Q: The target is a bacterial acyl carrier protein: MRMSIEADLGRFICSEVVPEGGVTRGEALISSGKVDSLGLLQILGYIEQNYGVTLLASGNPKDFESIHTLSAAILRARTRSV

The starting minibinder is: SINSAKGWSKATLKRKVAGFKGWAERSLRELRAKGKRSESEEEEIAILEKMLALLNEKERILNA

The two are predicted to dock like this:
């Protein structure tokens, strides 16, 4: 089954990164303290492997604020590479 | 689809941490060099500082 980027990323983060309690799509990831150093690397690794983008090249740290902003950044990165 | 950072070797983790730190440090340096920053740019600095704190801790653990 094919899911939107936001739905798929949200599933991954809530199941693998923040399994206790999860996070909502707009909730702060880093500022809340819910994502630790391993969690941050898990998110970046997942994005590289599953969407083929490296968000660091896009350069905006606010992209890492939430599942929603990350998903928008992934979409922008994929669109820009065309 | 679940092959995340947990499945990476220690050497790969070290390399990814170093790359991410480099990006965060360059981004922070550029923002701090501005004579005046917007509220949004101040928020970017705060996020970068938290990210660097997490990455420095991880690097210390990986190098221990």
């Amino acid at each position: 089954m094919r899911m939107s980027i936001e739905a798929d990323l949200g599933r991954f983060i809530c199941s693998e990164v923040v399994p206790e309690g999860g996070v909502t799509r707009g909730e702060a990831l880093i500022s809340s303290g819910k994502v630790d150093s391993l969690g941050l690397l898990q998110i970046l690794g997942y994005i590289e492997q599953n969407y083929g983008v490296t968000l660091l090249a896009s350069g905006n740290p606010k992209d890492f604020e939430s599942i929603h902003t990350l998903s928008a950044a992934i979409l922008r990165a994929r669109t820009r590479s065309v | 689809s679940i092959n995340s950072a947990k499945g990476w070797s220690k050497a790969t983790l070290k390399r990814k941490v170093a790359g991410f730190k480099g990006w965060a440090e360059r981004s922070l340096r550029e923002l701090r060099a501005k004579g005046k920053r917007s509220e949004s740019e101040e928020e970017e600095i705060a996020i970068l500082e938290k990210m660097l704190a997490l990455l420095n801790e991880k690097e210390r653990i990986l190098n221990a």

All structures and outcomes here are computational predictions, not measurements.

In the binder's first helix, F20 rests against target L40, L44, L56 and F64. In its second, E43 forms a salt bridge with target K62. Which way, if any, does F20→E + E43→Q move predicted binding?

A: Sharply downward, with no reliable binding pose left. Replacing an aromatic ring with a charge against a hydrophobic patch is probably costly, though the two changes aren't tested separately. The starting design remains the incumbent, the best so far.

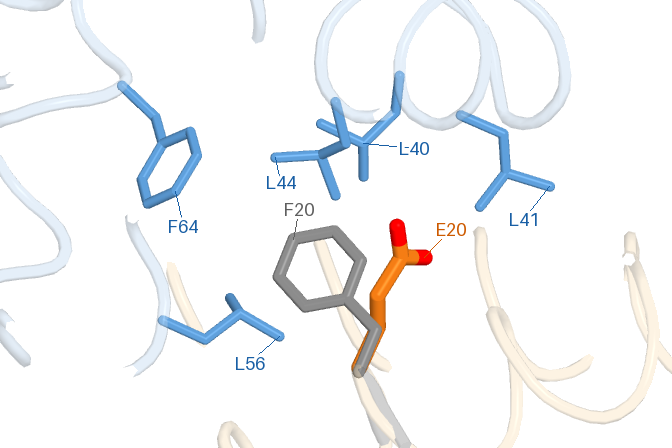
F20→E overlaid on the earlier pose near target L40, L44, L56 and F64, with the old side chain gray, the new one orange and target residues blue. These views use one predicted model apiece and draw its polar contacts as dashes; the text follows the consensus of the predictions, so the two can differ.

Q: Binder I2, in the opening loop, has no steady contact, while L54 in the second helix meets target D36 and S37. I need a binder at least as good as the incumbent. Does I2→L + L54→V clear that bar?

A: No, it is predicted to fall far short, and its placement becomes uncertain. Valine is shorter and less suited to helices, so I suspect position 54 more than the loop.

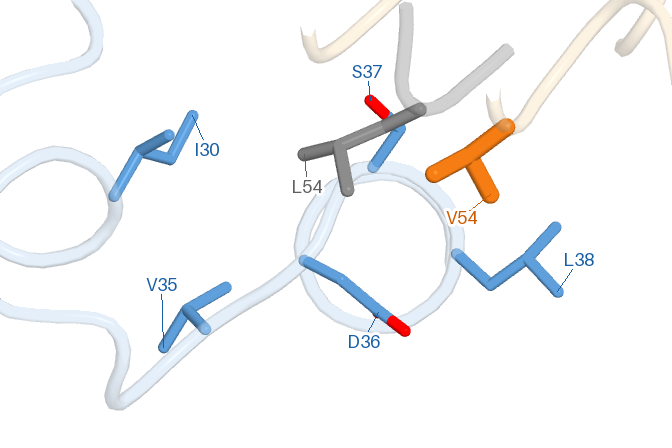
L54→V near target I30, D36 and S37.

Q: Does L54→W alone, at that same contact with target D36 and S37, favour or disfavour binding?

A: It strongly disfavours predicted binding, and no convincing pose emerges. Tryptophan may be too bulky here. Together with the valine variant, this suggests a site that suits leucine's size and shape.

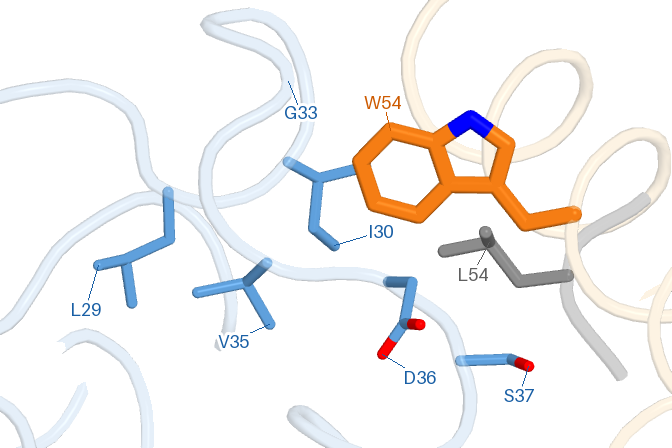
L54→W near target I30, V35, D36 and S37.

Q: Binder K6 has no steady partner, and M51 in the second helix lies against target I30 and F64. Does K6→H + M51→Y hold the target more tightly?

A: Seemingly not; the predicted grip loosens greatly, leaving no dependable pose. A rigid ring with a hydroxyl may fit poorly where flexible methionine nestles, although K6→H could contribute.

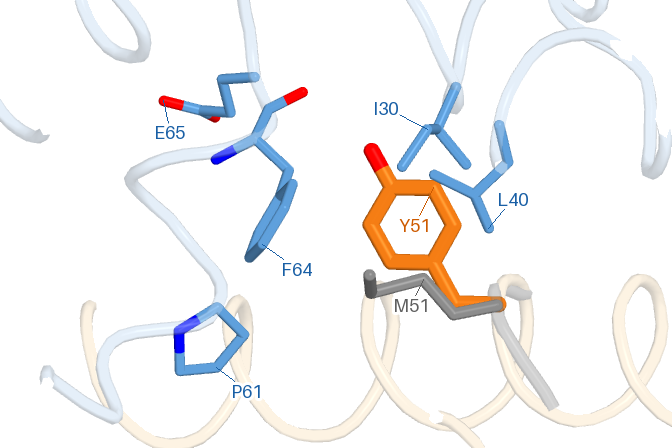
M51→Y overlaid on the earlier pose near target I30, L40 and F64.

Q: E43→P removes the binder's salt bridge to target K62. Where does that send binding?

A: The prediction stays about level, so the incumbent stays. P43 has no steady contact, binder S40 loses its hydrogen bond to target K62, and binder I47 leaves target P61 and K62. Binder W8 gains target L41. The bridge appears dispensable, which points toward F20→E in the earlier pair.

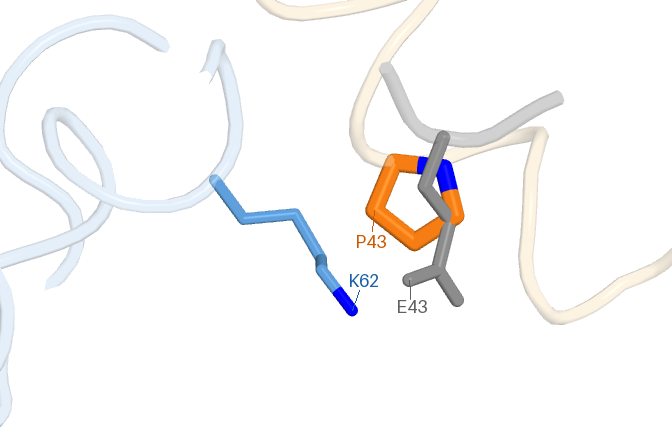
E43→P beside target K62.

Q: Binder S1 makes no lasting contact, while K16 in the first helix forms a salt bridge with target E48. Is S1→I + K16→L at least as good as the incumbent?

A: No, it is computed to be far worse, with no trustworthy pose. Leucine cannot pair with the target's carboxylate, so this bridge may matter more, but the change at position 1 prevents a clean verdict.

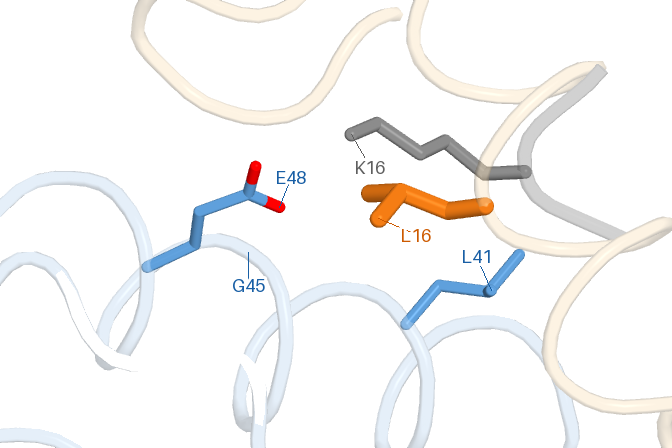
K16→L near target L41, G45 and E48.

Q: Binder S27 in the first helix has no steady contact, and K58 in the second lies against target S37 and L41. Comment on how S27→L + K58→R affects binding.

A: It favours predicted binding and becomes the incumbent. L27 reaches target G59. R58 keeps lysine's contacts, adds target L38 and hydrogen-bonds to target S37. Binder E57 also meets target S37, while binder F20 loses target L40. Both larger side chains cover more surface, and either could explain the gain.

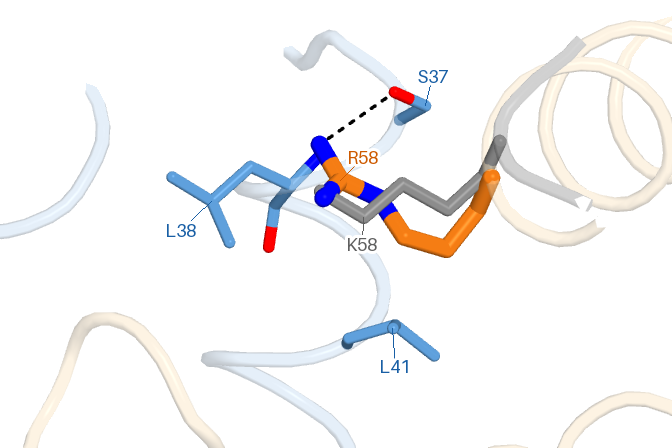
K58→R beside target S37, L38 and L41.

Q: Binder R58 now touches target S37, L38 and L41, with that hydrogen bond. Does R58→M tighten the hold?

A: Seemingly not; the modelled grip is similar, and arginine stays. Methionine keeps all those neighbours without the hydrogen bond, suggesting that a long side chain lying across this surface matters more than its charged tip.

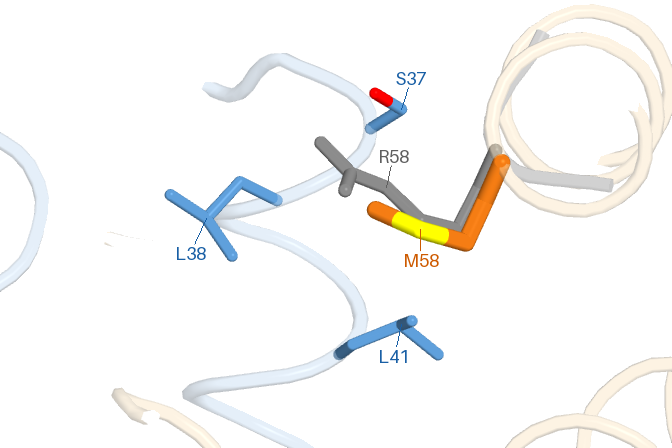
R58→M beside target S37, L38 and L41.

Q: Binder I2 has no regular partner, and S40 in the second helix hydrogen-bonds to target K62. In what direction does I2→P + S40→E move binding?

A: Neither, by prediction, so the incumbent stands. P2 remains unengaged, E40 only grazes target K62, and binder F20 regains target L40. An acid near that lysine brings no evident benefit, perhaps because water competes for both charges.

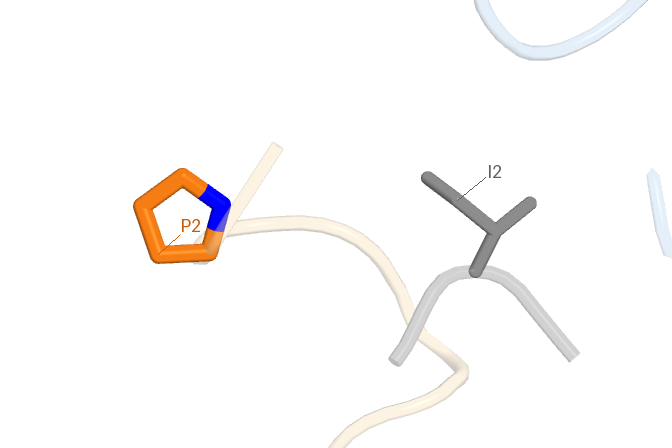
I2→P with the old binder overlaid on the new pose and no target residue close enough to draw.

Q: Binder N3, also in the opening loop, has no steady contact. Does N3→Q at least equal the incumbent?

A: Yes, it is predicted to match it, without replacing it. The longer amide just brushes target E16, probably too lightly to matter.

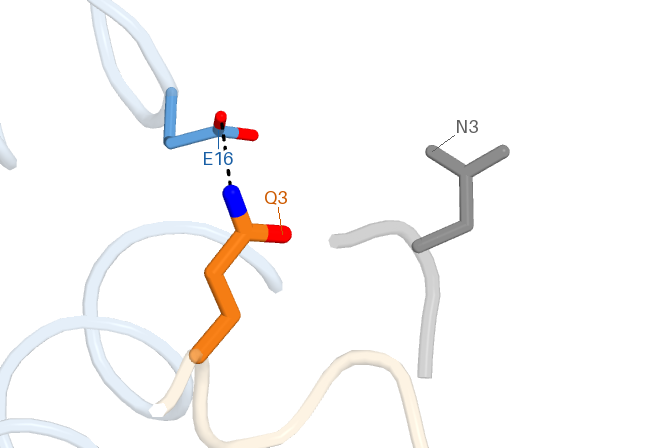
N3→Q near target E16, with the old binder overlaid on the new pose.

Q: Binder E43 pairs with target K62, and L55 in the second helix presses on target L40. Is E43→W + L55→A favourable or unfavourable?

A: Very unfavourable in the prediction, which no longer settles on a pose. Since position 43 tolerates proline, shrinking L55 and leaving a hydrophobic gap is the likelier cause. Crowding by tryptophan is also possible.

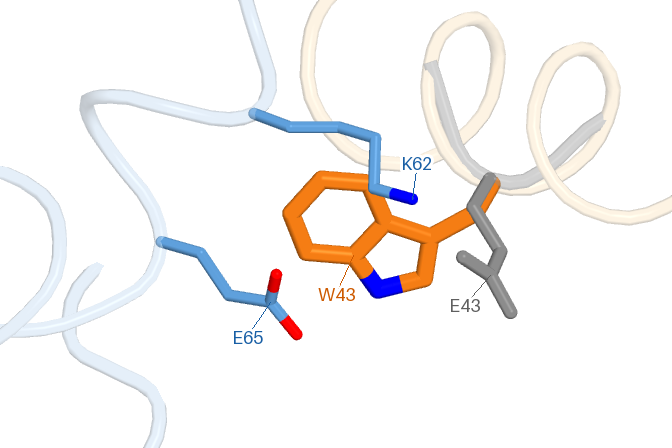
E43→W overlaid on the earlier pose near target K62 and E65.

Q: Binder G7 is a loop residue with no steady contact, and E43 still bridges to target K62. Does G7→E + E43→N grip more tightly?

A: Apparently not; predicted binding is similar, and neither change is kept. E7 finds no partner, N43 only skims target K62 and E65, and binder W23 loses target G59. Again, that salt bridge looks optional.

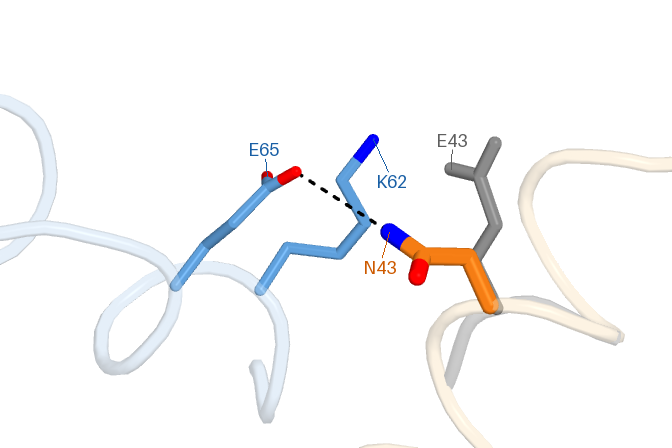
G7→E's companion change, E43→N, near target K62 and E65.

Q: In the binder's first helix, L13 only brushes target L41, and R32 has no steady contact. Which way does L13→R + R32→Y shift binding?

A: Upward in the prediction, and both changes enter the incumbent. R13 now lies against target L41, as does binder W8, while Y32 stays unengaged. Arginine's long hydrocarbon stem may cover that leucine while its charge stays in water, though an indirect effect of Y32 is possible.

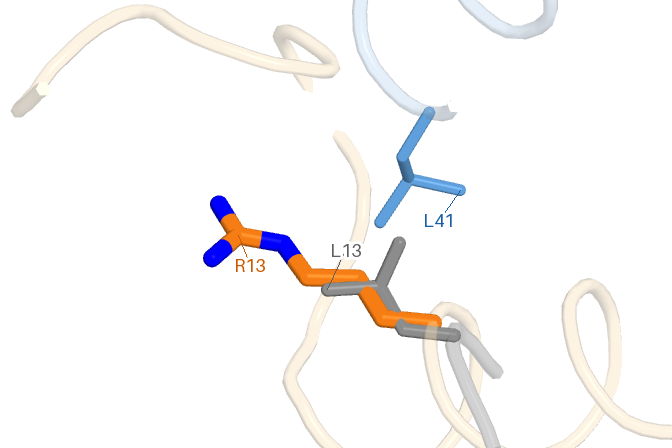
L13→R beside target L41.

Q: Binder E39 in the second helix has no steady target contact. Does E39→K meet the incumbent's standard?

A: Yes, the two are predicted to be about equal, and E39 stays. Lysine finds no partner either, which probably explains why reversing the charge matters so little. Binder W8 loses contact with target E48 at no apparent cost.

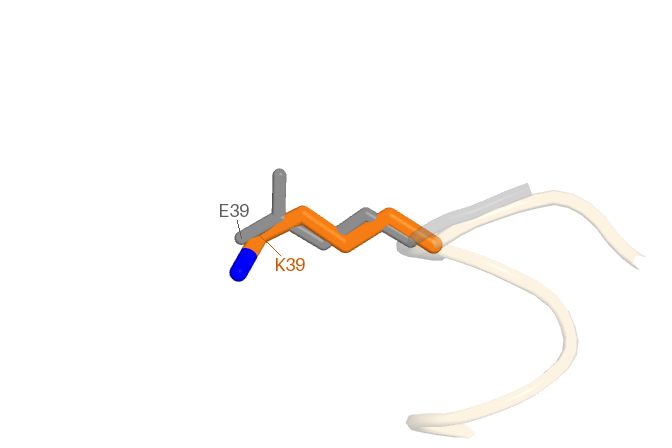
E39→K, with no target residue close enough to draw.

Q: Binder G19 in the first helix grazes target L56, and E39 is unengaged. Does G19→A + E39→K help or hinder binding?

A: It does neither in the model, leaving the incumbent in place. A19 still only grazes target L56, and K39 has no steady contact. The extra methyl seems to fit without adding useful packing.

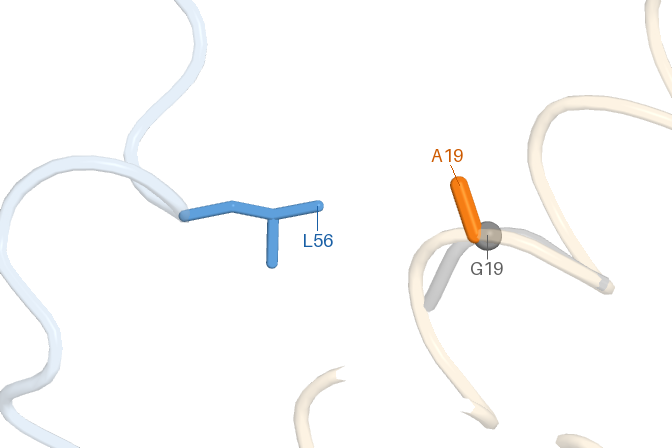
G19→A near target L56.

Q: Binder R13 rests on target L41, and I61 in the second helix lightly touches target S37. Does R13→L + I61→E hold on more firmly?

A: Seemingly not; the predicted hold is much weaker. L13 makes only slight contact with target L41, and E61 has no steady partner. These small losses don't fully explain the drop. Earlier incumbents manage with L13, so I61→E may contribute, perhaps by disturbing the binder's own packing.

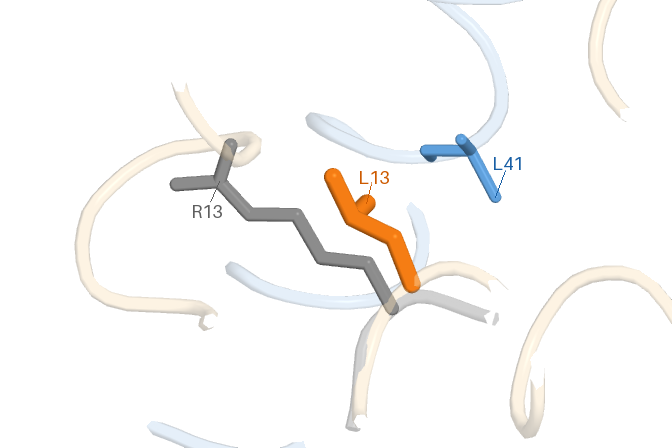
R13→L beside target L41.

Q: Binder F20 currently sits against target L44 and L56. Where does F20→Y take binding?

A: Upward, as predicted, making this the incumbent. Y20 keeps both leucine contacts and hydrogen-bonds to target E48 and T54. Binder W8 gains target Q49, and binder K16 packs against target E48. Binder W23 switches its hydrogen bond from the backbone of target L56 to that of S58, and leaves target G59. Tyrosine probably works because, unlike glutamate, it keeps a ring on the hydrophobic patch while reaching polar groups at the rim.

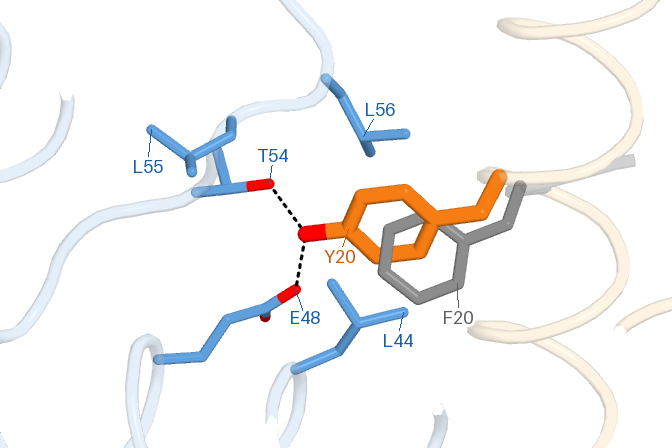
F20→Y among target L44, E48, T54 and L56.

Q: Which design is best overall?

A: The one carrying L13→R + F20→Y + S27→L + R32→Y + K58→R. It is predicted to bind far better than the start, with a confidently modelled interface: SINSAKGWSKATRKRKVAGYKGWAERLLRELYAKGKRSESEEEEIAILEKMLALLNERERILNA

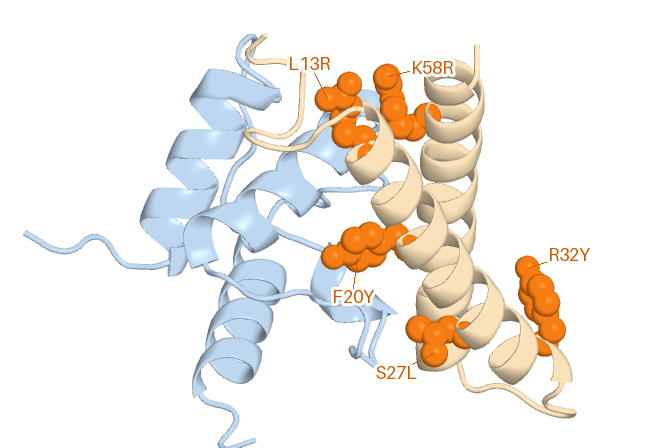
The final complex, with the target pale blue, the binder pale orange and side chains that differ from the start as orange spheres.

Q: What does this target want from a binder?

A: The predictions favour two helices presenting well-fitted hydrophobic side chains, edged by polar contacts. On the first, binder position 20 wants an aromatic ring against target L44 and L56, preferably tyrosine, whose hydroxyl reaches target E48 and T54. This is the only gain traced to a single change. Binder K16 supplies a positive charge for target E48. Binder W23 and L27 cover the region around target P61, while R13 and the loop's W8 cover target L41.

On the second helix, the predictions favour keeping binder M51 against target I30 and F64, L54 against target D36, S37 and L40, and L55 against target L40. Binder position 58 suits a long side chain, arginine or methionine, across target S37, L38 and L41. The polar links from binder positions 40 and 43 to target K62 appear optional, and positions 2, 3, 7 and 39 tolerate changes without benefit.

The clearest thing to avoid is tryptophan at binder position 54. Paired changes also caution against acids at 20 or 61, leucine at 16, tyrosine at 51, and smaller side chains at 54 or 55.